# Reshaping a minibinder for an Evansella PRC-barrel protein

The target is a PRC-barrel domain-containing protein from Evansella, and the sequence used here may represent just one of its domains.

Target sequence: MRTFEKVRGAPVFFANNENQAGYIADIVFSFKEAKIAGYWVHTKRWWSKKRFLSLNRAVHEPGGAISAESEAFLERAPKECSRFSDGKKRILGTLLLNEAGSVIGLVEDVYYLPETGMIVGYELTEGLFADFQKGIKVIKPKIPVEIKGRTFIVRTDL

Starting binder: PRRILLLQFPGQPPVIVIYDSEELKKKALDIHEDFIKKVRETGDYEKNYEEFLKKLDELAKENN

The site centers on two exposed stretches of target backbone, Val120 to Leu124 and Gly135 to Ile139, and the loops around them. The 64-residue binder pairs its first strand with the former and its second strand with the latter, while two helices add side-chain contacts. All structures here are models, and every effect on binding is calculated from them, with nothing measured.

Each design is built on the current lead, initially the starting binder, and compared with it.

## The paired strands and their neighbors

Design 1 changes Arg3 to Lys and Leu53 to Gln. Arg3 forms salt bridges with the target's Glu108 and Glu123, while Leu53 rests against its Lys140. Predicted affinity is about the same, so the lead stays. Lys3 keeps only the Glu108 bridge and Gln53 still meets Lys140, which suggests some latitude at both positions.

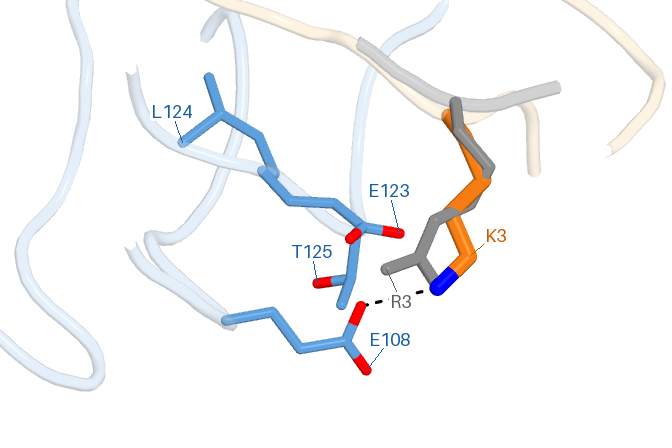
Arg3 to Lys near target Glu108 and Glu123, with the old side chain gray, the new one orange and target residues blue. Each close-up shows one of several predicted models, with close polar atoms joined by dashes; some don't hold up in repeat predictions, and the text doesn't count them.

Design 2 combines Ile4 to Leu with Lys25 to Asp. Ile4 nestles among the target's Ile104, Leu124 and Phe129, and Lys25 pairs with its Glu123. Computed binding drops sharply, and the model finds no reliable placement for the binder. Aspartate would replace an attraction to Glu123 with repulsion, a plausible cause, although the two substitutions cannot be separated.

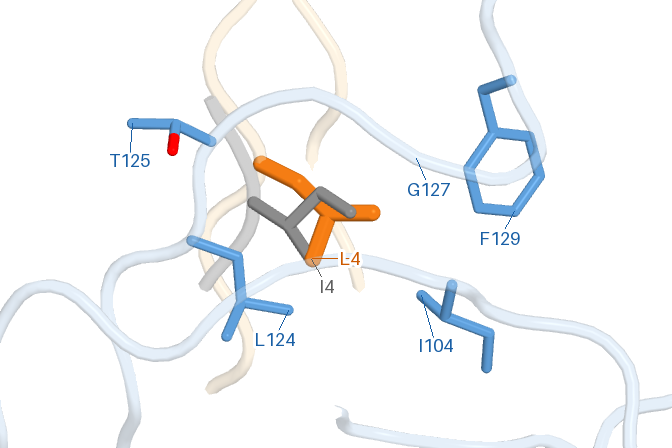
Ile4 to Leu beside target Ile104, Leu124 and Phe129.

Design 3 takes Leu5 to Arg and Leu56 to Val. Leu5 lies against target Tyr111 and Glu123, and Leu56 against target Val138. The calculation strongly disfavors this pair, again without a trustworthy bound arrangement. A long, charged arginine may fit poorly where leucine covers an aromatic ring, but this design alone cannot assign the blame.

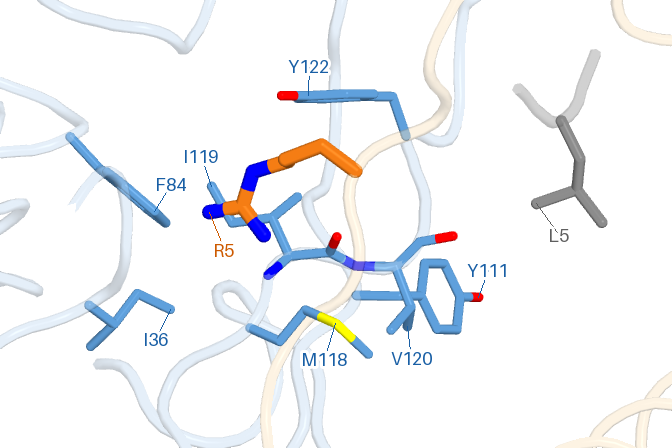
Leu5 to Arg, overlaid on the earlier design's pose, near target Tyr111, Val120 and Tyr122.

Design 4 has one substitution, Val17 to Gln, at a second-strand position touching target Ile136. Predicted affinity falls steeply. Gln17 loses that contact and only grazes target Lys137 and Val138. Valine is nonpolar and well suited to strands, so a flexible polar replacement probably gives up both hydrophobic contact and local support.

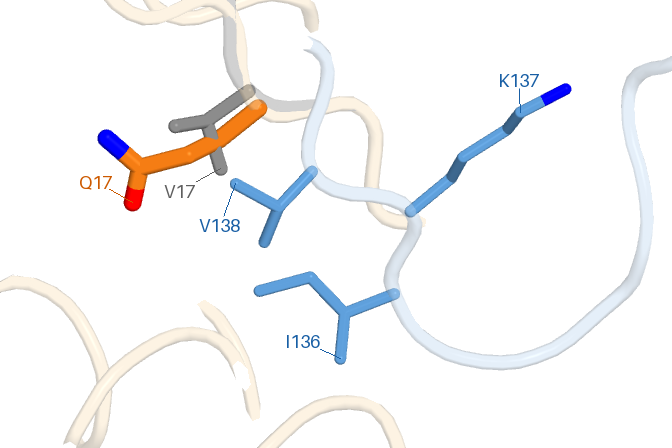
Val17 to Gln with target Ile136, Lys137 and Val138.

Next door, design 5 changes Ile18 to His. The isoleucine contacts the target's Phe129 and Phe132 and makes a backbone hydrogen bond with its Lys137. This substitution is expected to reduce affinity. His18 retains the hydrogen bond but leaves both phenylalanines, and binder Ile4 also loses Phe129. The rigid, polar ring may disturb the surrounding fit.

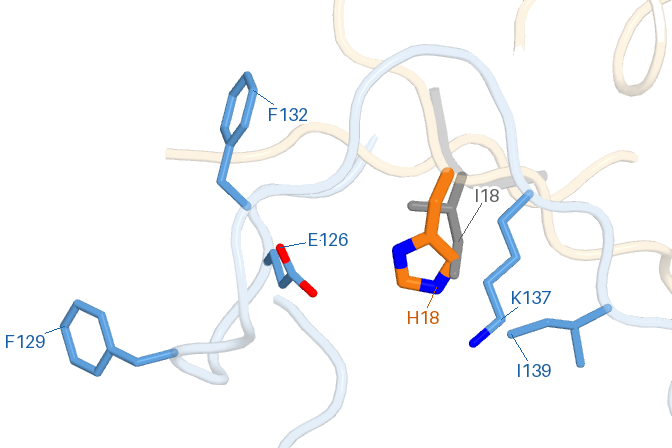
Ile18 to His near target Phe129, Phe132 and Lys137.

## The helices and the connecting loop

Design 6 changes Phe52 to Tyr in the second helix, where the phenylalanine has no consistent contact with the target. Computed binding goes up, and this becomes the current lead. Tyr52 also stays clear of the target. Elsewhere, binder Arg2 gains a hydrogen bond to the backbone of target Phe132, and binder Leu6 reaches target Leu96. Any benefit from the added hydroxyl is presumably indirect.

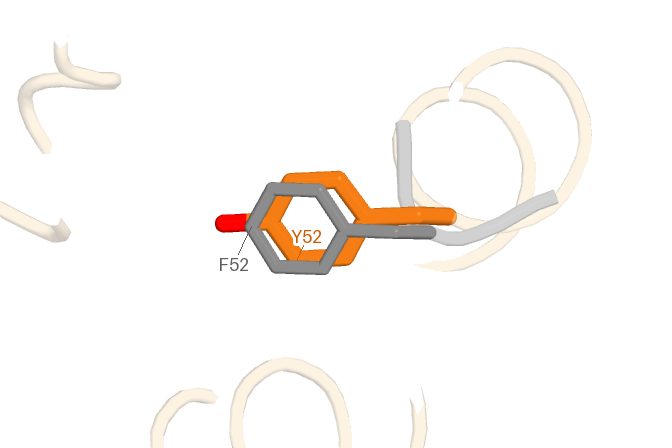
Phe52 to Tyr, with no target residue near enough to draw.

In design 7, Ala28 to Lys alters a first-helix residue that just brushes target Ile136. The result is a large fall in predicted affinity, with no dependable pose. There may be room only for a small side chain here. A residue with little direct contact can still matter because of the space it leaves.

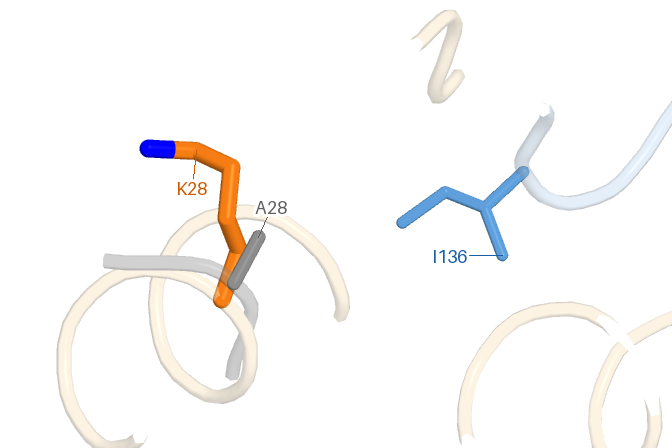
Ala28 to Lys, overlaid on the earlier design's pose, beside target Ile136.

Design 8 pairs Pro10 to Asn with Arg40 to Glu. Pro10 sits against target Met118, while Arg40 lightly touches target Leu113 and Thr116. The calculation favors the combination, and both substitutions enter the lead. The new side chains only skim the target, but binder Gln8 gains a hydrogen bond to the backbone of target Ile119. Replacing proline may let the loop settle differently, though neither substitution can be credited alone.

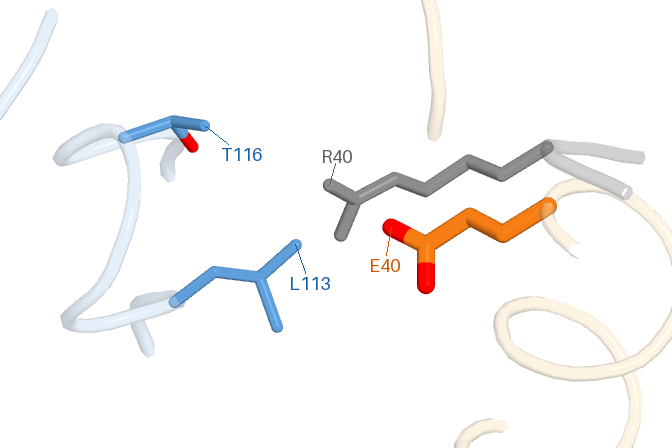
Arg40 to Glu near target Leu113 and Thr116.

## Around the target's Glu123, Phe129 and Lys140

Design 9 makes Arg3 to Lys together with Tyr19 to Phe. Arg3 bridges target Glu108 and Glu123, and Tyr19 hydrogen-bonds to Glu123 while touching target Ile136. Computed binding holds steady, and the lead is unchanged. Lys3 preserves both salt bridges this time, and Phe19 keeps Ile136 but cannot make the hydrogen bond. Either positive side chain appears to serve at position 3.

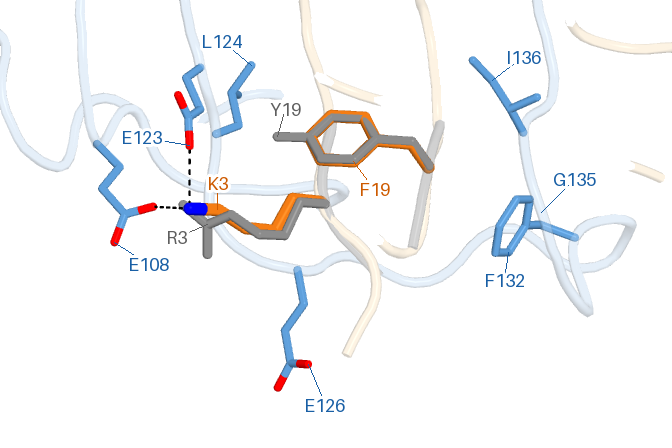
Arg3 to Lys and Tyr19 to Phe, with target Glu108, Glu123 and Ile136.

Design 10 introduces Ile4 to Asp and Asn63 to Ser. Ile4 contacts target Ile104, Leu124, Gly127 and Phe129, whereas Asn63 only grazes target Lys134 to Ile136. Predicted affinity falls. Asp4 holds on to Leu124 alone, while Ser63 gains a hydrogen bond to the Ile136 backbone. Putting a charge in a hydrophobic patch is the likelier cost. That a pose survives even this hints that Asp25 was the main trouble in design 2.

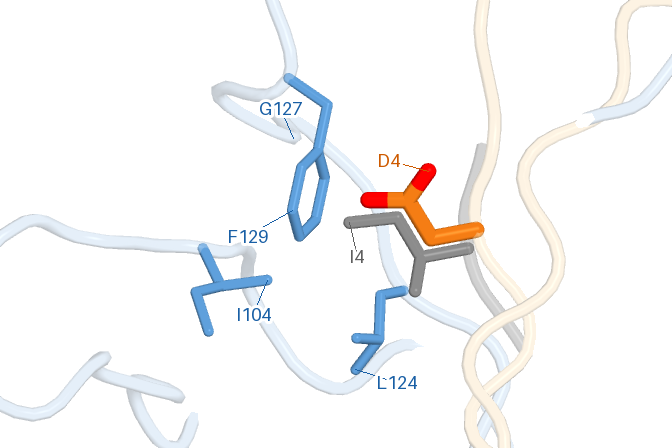
Ile4 to Asp among target Ile104, Leu124, Gly127 and Phe129.

Design 11 changes Glu33 to Asp and Leu53 to Gln, at positions touching target Met1 and Lys140, respectively. The calculation shows no clear preference, so neither is adopted. Both contacts persist, and Gln53 adds a hydrogen bond to Lys140. Such a bond may be worth little at an exposed position, where water competes for it.

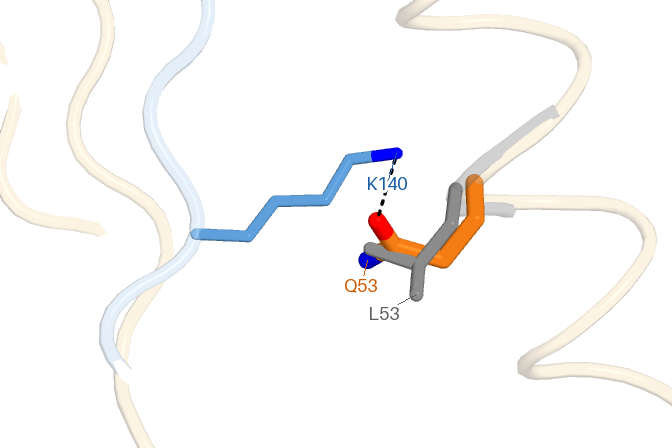
Leu53 to Gln beside target Lys140.

Design 12 couples Pro13 to Val with Tyr19 to Phe. Pro13 meets target Ile143 and Pro144, and Tyr19 meets target Glu123 and Ile136. Affinity is expected to stay about level. Val13 shifts to target Val145, apparently trading one nonpolar contact for another, while Phe19 again keeps only Ile136.

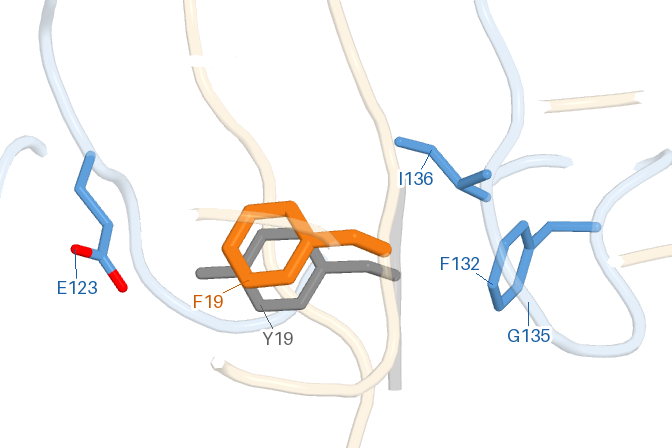
Tyr19 to Phe near target Glu123, Phe132 and Ile136.

Design 13 brings together Tyr19 to Phe and Leu53 to Gln, whose original side chains contact target Glu123 and Ile136, and target Lys140, respectively. Computed binding hardly moves. Phe19 remains on Ile136 and Gln53 on Lys140, consistent with the tolerance seen in their earlier combinations.

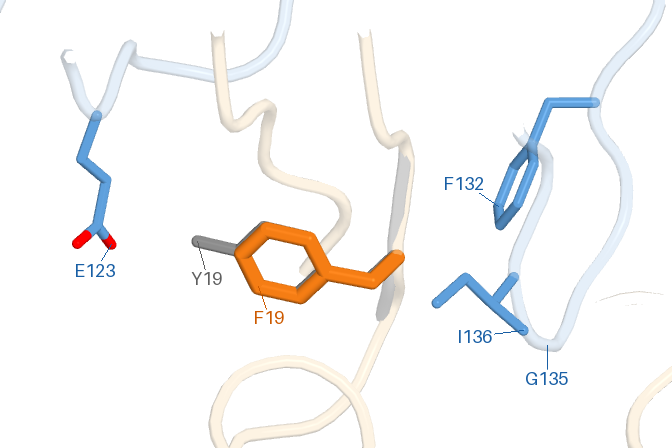
Tyr19 to Phe with target Glu123, Gly135 and Ile136.

Design 14 changes Arg2 to Gln and Ile18 to Gln. Arg2 hydrogen-bonds to the backbone of target Glu126 and Phe129 and leans on target Phe132, while Ile18 contacts both phenylalanines. Predicted affinity is essentially unchanged, and the lead stands. Gln2 stays with Phe132, but Gln18 keeps only its backbone bond to target Lys137. Losing the phenylalanine contacts therefore cannot by itself explain design 5. Glutamine may adapt better than histidine, or Gln2 may compensate.

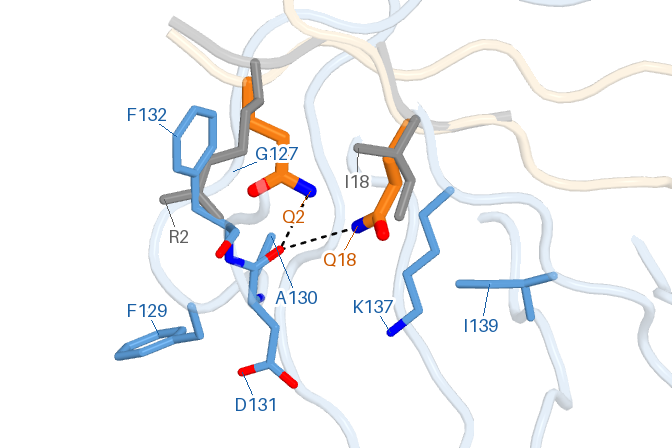
Ile18 to Gln and Arg2 to Gln near target Phe129, Phe132 and Lys137.

Design 15 makes Tyr19 to Phe alone, removing the hydroxyl that bonds to target Glu123 from a ring that touches target Ile136. The calculation is indifferent, and tyrosine stays. Phe19 retains Ile136, and this isolated comparison suggests that the hydrogen bond contributes little.

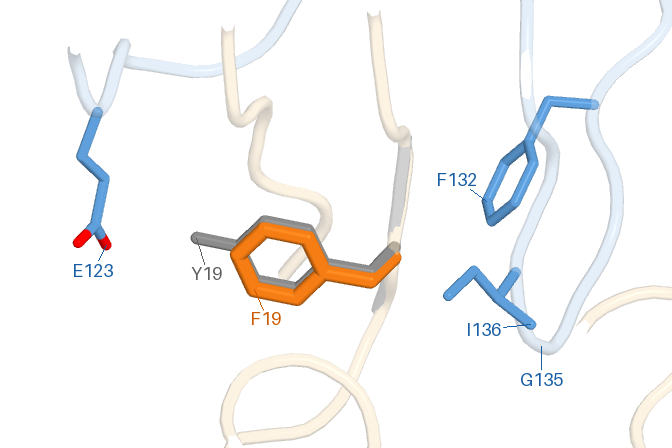
Tyr19 to Phe beside target Glu123 and Ile136.

## Helix surfaces and the first strand

Design 16 changes Lys37 to Glu and Tyr49 to Lys, two helix residues with no persistent target contact. The pair is expected to enhance affinity and forms the new lead. Neither new side chain engages the target, although binder Gln8 now lies against target Ile119 and binder Pro14 against target Pro141. These contacts do not clearly explain the gain, which may arise from changes in the binder's fold or surface charge.

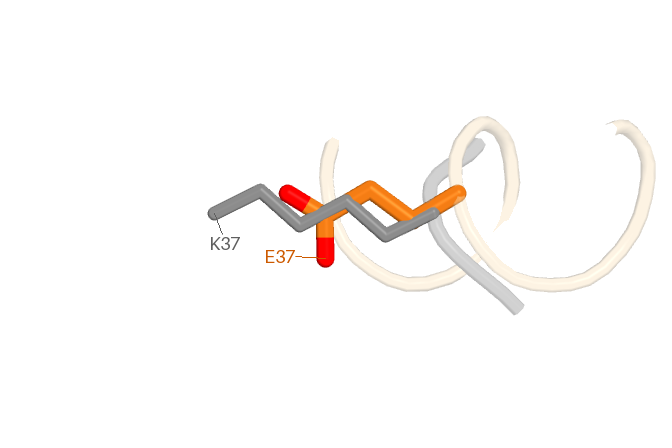
Lys37 to Glu, with no target residue close enough to show.

Design 17 combines Leu6 to Gln with Glu40 to Arg. Leu6 contacts target Tyr122 and Val145 and pairs with the Tyr122 backbone, while Glu40 brushes target Leu113. Computed binding goes down. Gln6 keeps those contacts, and Arg40 even gains a salt bridge with target Glu115. A polar amide may be costly in these nonpolar surroundings, or restoring arginine may undo part of design 8's gain.

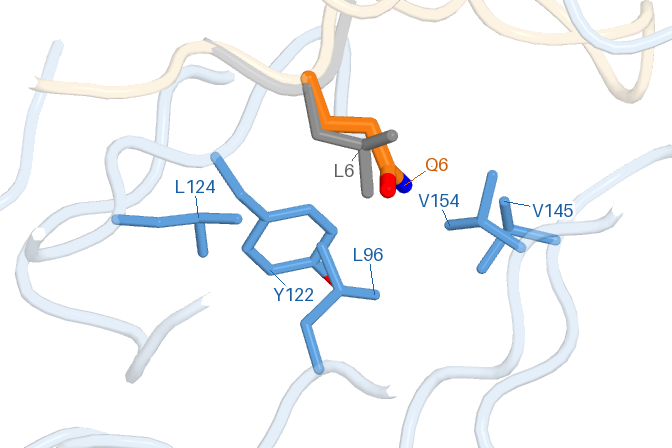
Leu6 to Gln among target Tyr122, Leu124, Val145 and Val154.

Design 18 makes Leu56 to Val alone, shortening a side chain that rests on target Val138. Predicted affinity stays much the same, so leucine is retained. Val56 still reaches Val138. Although the lead has changed since design 3, this tolerance points to Arg5 as the likely cause of that large loss.

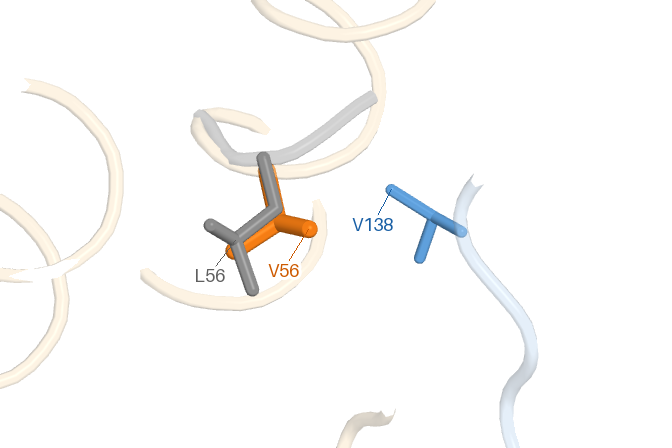
Leu56 to Val beside target Val138.

## The interface as a whole

The best design overall is design 16, which carries Pro10 to Asn, Lys37 to Glu, Arg40 to Glu, Tyr49 to Lys and Phe52 to Tyr. Its predicted affinity is far above that of the starting binder, and its interface is modelled with confidence.

Final binder: PRRILLLQFNGQPPVIVIYDSEELKKKALDIHEDFIEKVEETGDYEKNKEEYLKKLDELAKENN

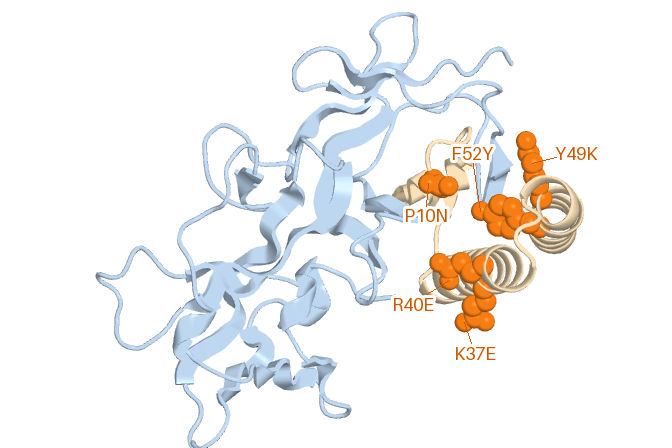
The final complex, with the target pale blue, the binder pale orange and side chains that differ from the start as orange spheres.

The predictions favor a binder that keeps both strand pairings: its positions 4, 6 and 8 with target Leu124, Tyr122 and Val120, and its positions 16, 18 and 20 with target Ile139, Lys137 and Gly135. Along these strands they favor nonpolar side chains, most clearly Val17 against target Ile136. The same probably holds for Ile4, Leu5 and Leu6, which were changed only alongside other positions. Binder position 28 appears to need a small residue, and positive charges at 3 and 25 suit the acidic patch around target Glu123.

There is latitude for Lys at binder position 3, Phe at 19, Gln at 53 and Val at 56. The computed gains come from the connecting loop and helix positions with little or no target contact, so these are worth varying while the strands are preserved. The predictions argue against Gln at 17, His at 18 and Lys at 28 and, less directly, against a charge at 4 or 5, a polar residue at 6 or an acid at 25.